The starting design was a 73-residue minibinder that laid its β-strands and neighbouring loops against a mostly loop-built surface of a carbohydrate-binding protein from Flavobacterium. All structures and changes in binding described here were predicted by computation, and none was measured.

Target sequence: MKKIFLLLLLFSLQIVRAQECSPVALPYTEDFESELYNLIPKCTSKEIIAGNSWAVRPHRSGTYNGNVLTYTPCYEQANAWFFSKPIYLAEGHVYKIEYLYGNNAPNTLEKFKVALATKHKPSAATVAVNKHTVKGACLNLGSNHEVCVPQSGIYYIAIKVESDAYQGELYVDELKIWE

Starting binder sequence: SVEVYNPYPGQILTEEEQEEILEQIEIYLEENGLDDLTIEYFMVIGPNIFYVKTEQDEVLVLEYKDGKMVLIK

The predicted pose of the binder on its target:
Amino acid sequence: MKKIFLLLLLFSLQIVRAQECSPVALPYTEDFESELYNLIPKCTSKEIIAGNSWAVRPHRSGTYNGNVLTYTPCYEQANAWFFSKPIYLAEGHVYKIEYLYGNNAPNTLEKFKVALATKHKPSAATVAVNKHTVKGACLNLGSNHEVCVPQSGIYYIAIKVESDAYQGELYVDELKIWE
Amino acid sequence: SVEVYNPYPGQILTEEEQEEILEQIEIYLEENGLDDLTIEYFMVIGPNIFYVKTEQDEVLVLEYKDGKMVLIK
Repeated sequence: MKKIFLLLLLFSLQIVRAQECSPVALPYTEDFESELYNLIPKCTSKEIIAGNSWAVRPHRSGTYNGNVLTYTPCYEQANAWFFSKPIYLAEGHVYKIEYLYGNNAPNTLEKFKVALATKHKPSAATVAVNKHTVKGACLNLGSNHEVCVPQSGIYYIAIKVESDAYQGELYVDELKIWE
Repeated sequence: SVEVYNPYPGQILTEEEQEEILEQIEIYLEENGLDDLTIEYFMVIGPNIFYVKTEQDEVLVLEYKDGKMVLIK
């Protein structure tokens, strides 16, 4: 009887620890080459409000070295979110964010936003970083070197795709944040 | 060969259905004077809605209705 009680307690403690991800140290680079859970890196997350899901895939033509975060087209307008691993950011510090991005075809138009969020939820993405309209099927560099947070704490780099229905693919790679 | 992707969970094509859809896309291209385009891949992106990417970097969005493809975009 008492031995069964102890085993259940230890099992409960293991479940709690297994669900938590520690903040990653800066400089942080997400190159999408690590172990995947639900087609995205372990300790990242996604939420689909409308359209399709974000997924990590090998790029078809190899323009993005290795794997790339990919949004695939849908018959609905996109409202889909990817959230990075947790990072600690301090108030009063200035951070730099960079990433590669592009679309797959000259006759499609993609739209996406980059923000910092305090939770894995769209409503928590309150620190605006960048907004992009993407065309031309080119490799582009996104950057903001003057990123500040209003409060010290845990943040997530959030990527929202908001492309119209019937567009093409959107790619994001080499997501970086450093001081 | 033509790759087929199924990101839309509401319609998962069997291998036989993929070949049928490919044939219908090819018929559409021929009937519309687009038979110089070669299909790189297509995706199921909605209910009977297909995103077609060509080797020539053109994108077509077709709906399969009443036994034929109809251009959406």

The binder's second strand ran through the site, with Tyr41 against target Arg60, Met43 against target Pro73, and Ile45 hydrogen-bonded, backbone to backbone, to target Tyr75. Binder Tyr8, Pro47 and Ile49 gathered around that same tyrosine, while binder Val61, Ile72 and Lys73 met target Tyr166.

The first candidate, Y28W, left predicted binding essentially unchanged. Position 28 lay in the binder's helix, where neither tyrosine nor tryptophan made lasting contact with the target. The larger ring had nothing new to reach, and the starting design was kept.

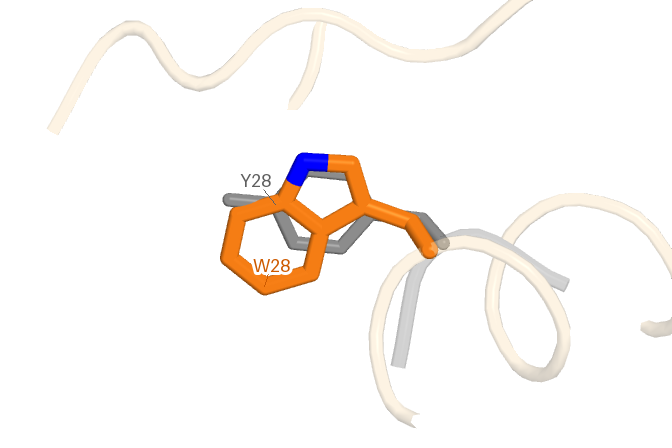
Y28W, with no target residue near enough to draw; in the close-ups the old side chain is gray, the new one orange and target residues blue. Throughout, dashed lines are the polar contacts of just the one model drawn; some don't hold up in repeat predictions, and the text doesn't count them.

I12P came out level with the starting design in the prediction. Proline restricts the backbone and can stiffen a loop, but this loop position stayed clear of the target with either residue. The replacement was not retained.

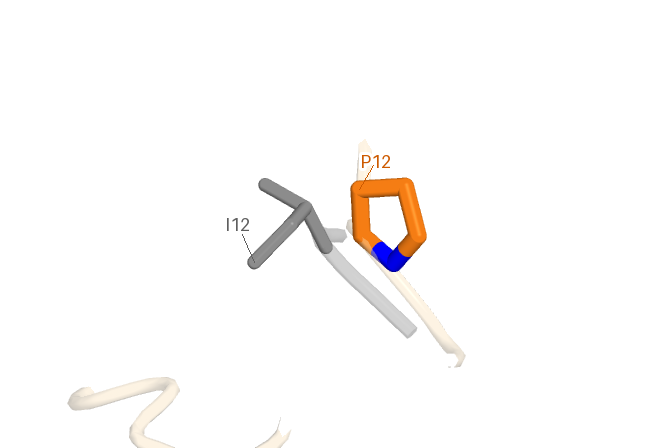
I12P, with no target residue within drawing distance.

Combining I12E with K53N made the binder neither more nor less likely to bind, by the model. Glu12 remained away from the target. On the third strand, Lys53 had only grazed target Asn104 and Ala105, and the shorter Asn53 grazed just Asn104. Binder Pro7 also lost its contact with target Thr72, at no evident net cost. Neither replacement was kept.

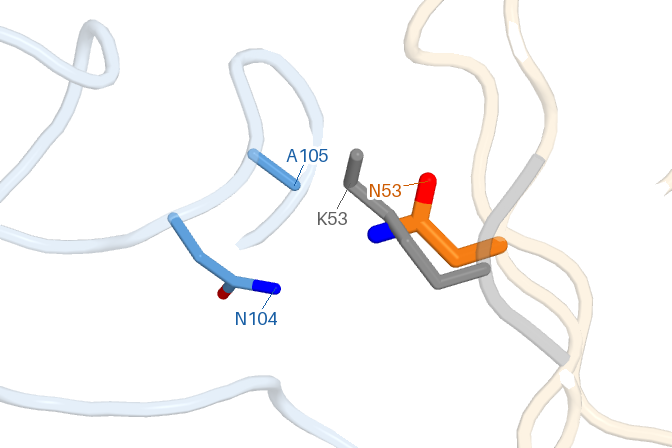
K53N beside target Asn104 and Ala105.

Y41W was predicted to impair binding and was discarded. Binder Tyr41 had rested against target Arg60 while hydrogen-bonding to target Asn104 and Glu169. Tryptophan preserved the arginine contact but neither bond, and binder Met43 lost touch with Glu169. The site seemed to need a well-placed hydroxyl as well as an aromatic face.

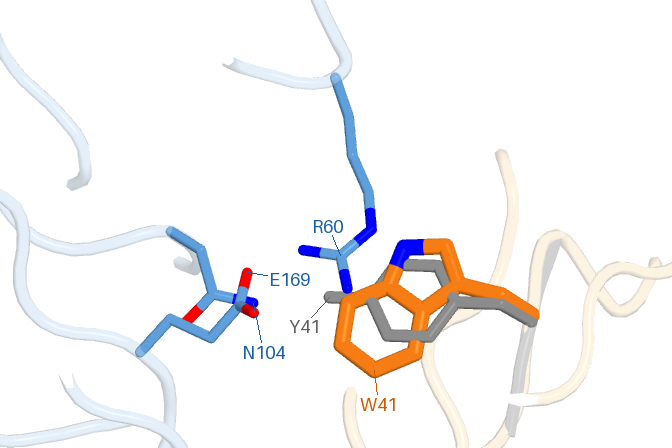
Y41W among target Arg60, Asn104 and Glu169.

With Y8F, expected affinity stayed about the same. Phenylalanine lay against target Tyr75 just as the binder's loop tyrosine had, suggesting that the ring made this contact and the hydroxyl added little. The starting design remained the best design so far.

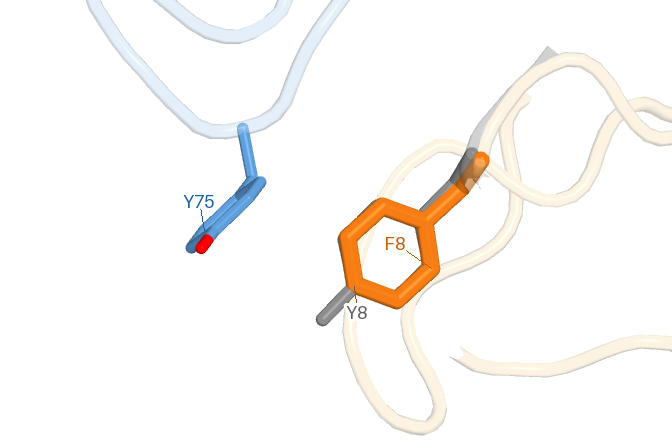
Y8F next to target Tyr75.

The pair Y8M and G46W came out far behind in the prediction and was dropped. The model could not place this binder on the target with confidence, so no new contacts could be read. Methionine removed a ring that had met target Tyr75, while tryptophan added bulk where Gly46, on the second strand, had just brushed that residue. Either replacement, or both, could have been responsible.

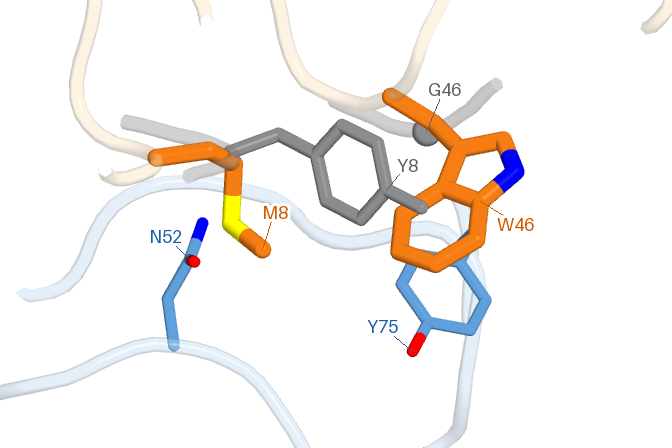
Y8M and G46W, shown with target Asn52 and Tyr75.

P7T was expected to enhance affinity, and it became the best design so far. Threonine kept the loop's contact with target Thr72 and added a backbone hydrogen bond to target Asn52. Unlike proline, threonine has a backbone NH and allows the chain more freedom, either of which may have enabled that bond. The gain came despite the loss of a backbone hydrogen bond from binder Val59 to target Asn107.

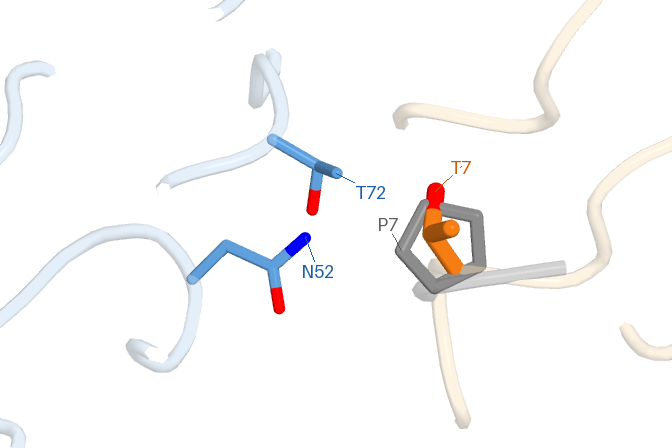
P7T near target Asn52 and Thr72.

Y41S made the binder much less likely to bind, by the model, and Tyr41 stayed. Serine offered a hydroxyl, but evidently on too short a side chain, since steady contact with target Arg60, Asn104 and Glu169 disappeared. Binder Asp57 and Val59 also came away from target Pro106 and Thr108. Together with the tryptophan result, this suggested that tyrosine supplied both the surface and the reach required.

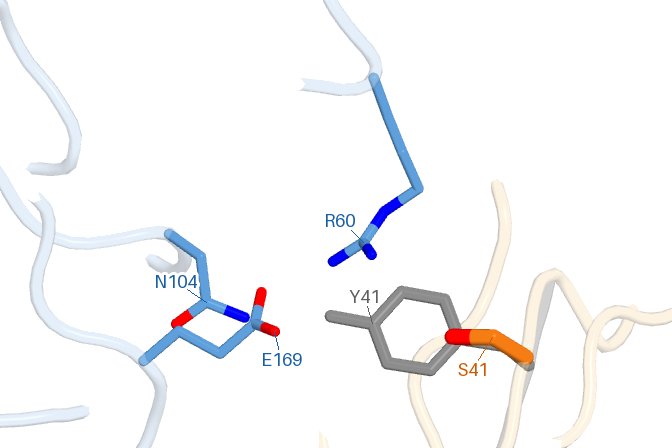
Y41S with target Arg60, Asn104 and Glu169.

V61F came out ahead in the prediction and joined P7T in the best design so far. On the fourth strand, valine had touched target Tyr166, whereas phenylalanine covered both Tyr166 and Gln167. Binder Val59 exchanged target Thr108 for Ala105 and regained its bond to Asn107, and binder Lys73 formed a hydrogen bond to the Tyr166 backbone. The larger ring probably filled spare room and helped seat this side of the sheet.

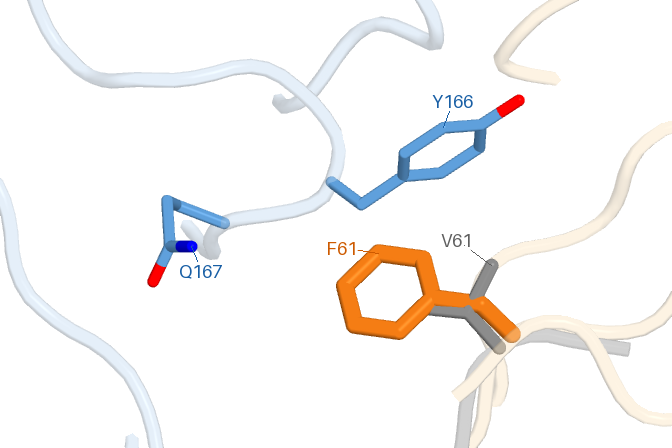
V61F against target Tyr166 and Gln167.

Together, Y41E and Y51A were predicted to impair binding severely, and both were discarded. Glu41 formed a salt bridge with target Arg60, but also brought its negative charge close to target Glu169 and lacked the tyrosine's hydrogen bonds. On the third strand, Tyr51 had lain against target Pro73 and Gly168 and bonded to Asn104, while alanine hardly reached Pro73. The salt bridge did not make up for these changes, although the loss could not be divided between the replacements.

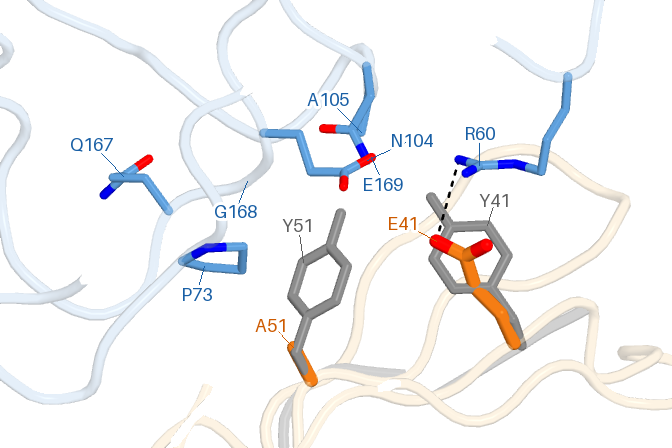
Y41E and Y51A amid target residues including Arg60, Pro73, Asn104, Gly168 and Glu169.

A candidate carrying Y51F and K73T finished about even with the best design so far in the prediction. Phe51 gave up the bond to target Asn104 but stayed on Pro73 and Gly168 and also met Gln167. Thr73, on the last strand, lost the lysine's hold on target Tyr166. Binder Tyr41 lost its bond to Glu169, and Val59 its links to Ala105 and Asn107. These contacts appeared dispensable here, though opposing effects could have cancelled. The pair was not adopted.

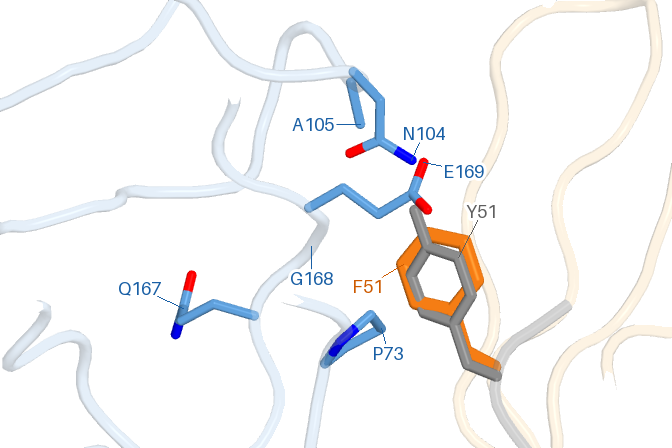
Y51F with target residues including Pro73, Asn104, Gln167 and Gly168.

I45T was expected to reduce affinity and was set aside. Threonine maintained the backbone pairing with target Tyr75 and the contacts with Pro73 and Cys74, but missed Tyr166, which Ile45 reached in the best design so far. Binder Phe61 picked up Pro73, while Val59 lost Ala105 and Asn107. A smaller, more polar side chain probably suited this hydrophobic patch less well.

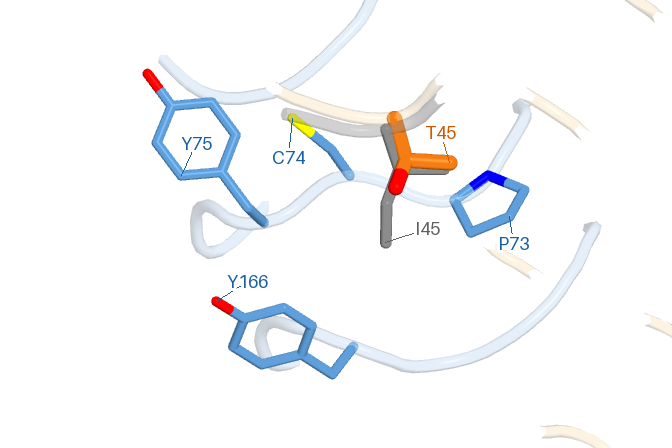
I45T among target Pro73, Cys74, Tyr75 and Tyr166.

The model found no appreciable change in the likelihood of binding with K53Y. Tyrosine settled against target Ala105, which lysine had only skimmed, but binder Val59 lost that same partner and its bond to Asn107. One contact seemed to have been traded for others, and Lys53 was kept.

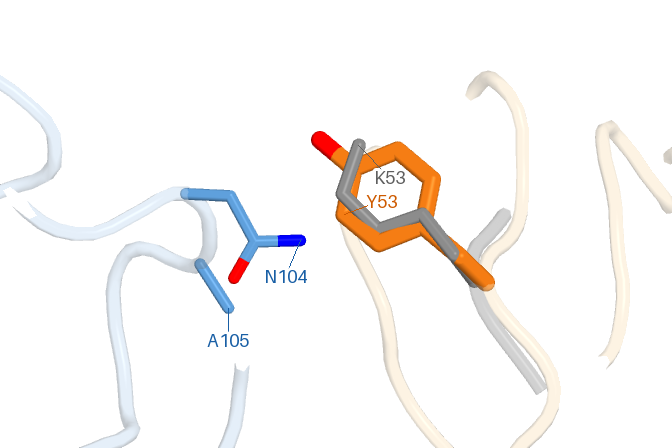
K53Y beside target Asn104 and Ala105.

G46K fell far behind in the prediction and was not carried forward. Lysine made fuller contact with target Tyr75 than glycine had, and binder Phe61 gained Pro73. However, binder Tyr8 lost Tyr75, Thr7 lost its bond to Asn52, and Met43 lost Pro73. A side chain here may have crowded its neighbours or disturbed a backbone shape favoring glycine, which would also fit the earlier result with Y8M and G46W.

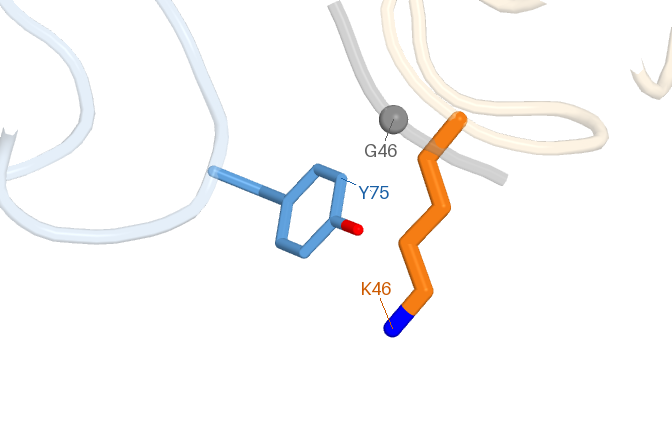
G46K next to target Tyr75.

V4I with D57G was predicted to improve binding, and both were retained. Position 4, on the first strand, had no lasting target contact before or after. On the fourth strand, Asp57 had rested on target Pro106, whereas glycine only brushed Asn104, Ala105 and Pro106. New contacts joined binder Ile49 to target Tyr166, Glu58 to Asn107, and Phe61 to Thr108. Removing the aspartate may have let the strand settle closer, but neither replacement was tested alone.

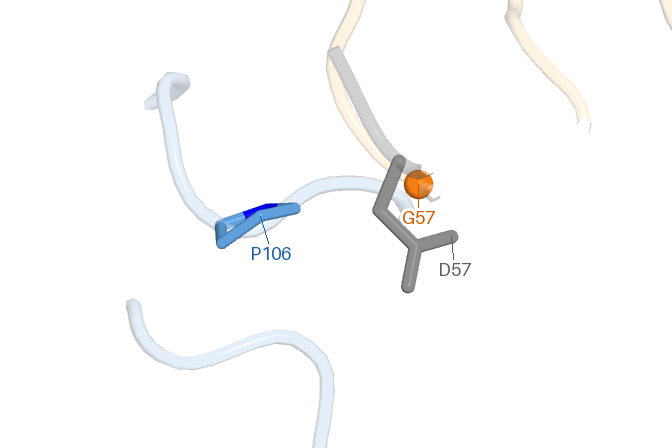
D57G beside target Pro106.

This last candidate was the best overall. Carrying V4I, P7T, D57G and V61F, it came out far ahead of the starting design in the prediction, with a confidently modelled interface.

Final binder sequence: SVEIYNTYPGQILTEEEQEEILEQIEIYLEENGLDDLTIEYFMVIGPNIFYVKTEQGEVLFLEYKDGKMVLIK

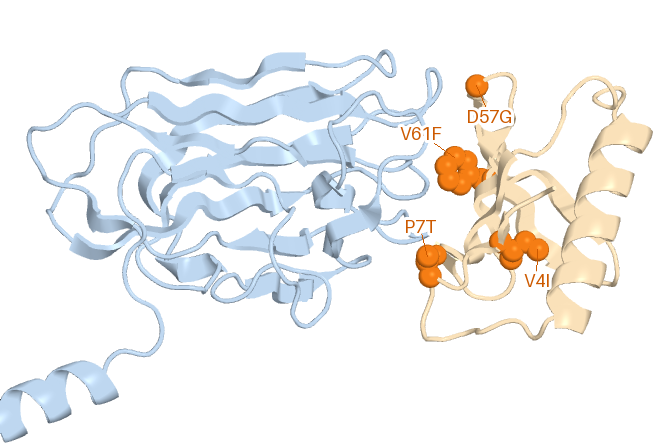
The final complex, with the target pale blue, the binder pale orange and side chains that differ from the start as orange spheres.

For this target, the predictions favored a binder with tyrosine at position 41, spanning target Arg60, Asn104 and Glu169, and hydrophobic isoleucine at 45, on the backbone-paired strand beside target Pro73 and Tyr75. They favored phenylalanine over valine at binder position 61, against target Tyr166 and Gln167, and threonine over proline at 7, near target Asn52. Rings at binder positions 8 and 51 appeared to serve without their hydroxyls, and glycine at 57 was favored in company with Ile4. Replacements at 12, 28 and 53 offered little. The changes to avoid, by the model, were exchanging Tyr41, making position 45 smaller and polar, and putting a large side chain in place of Gly46.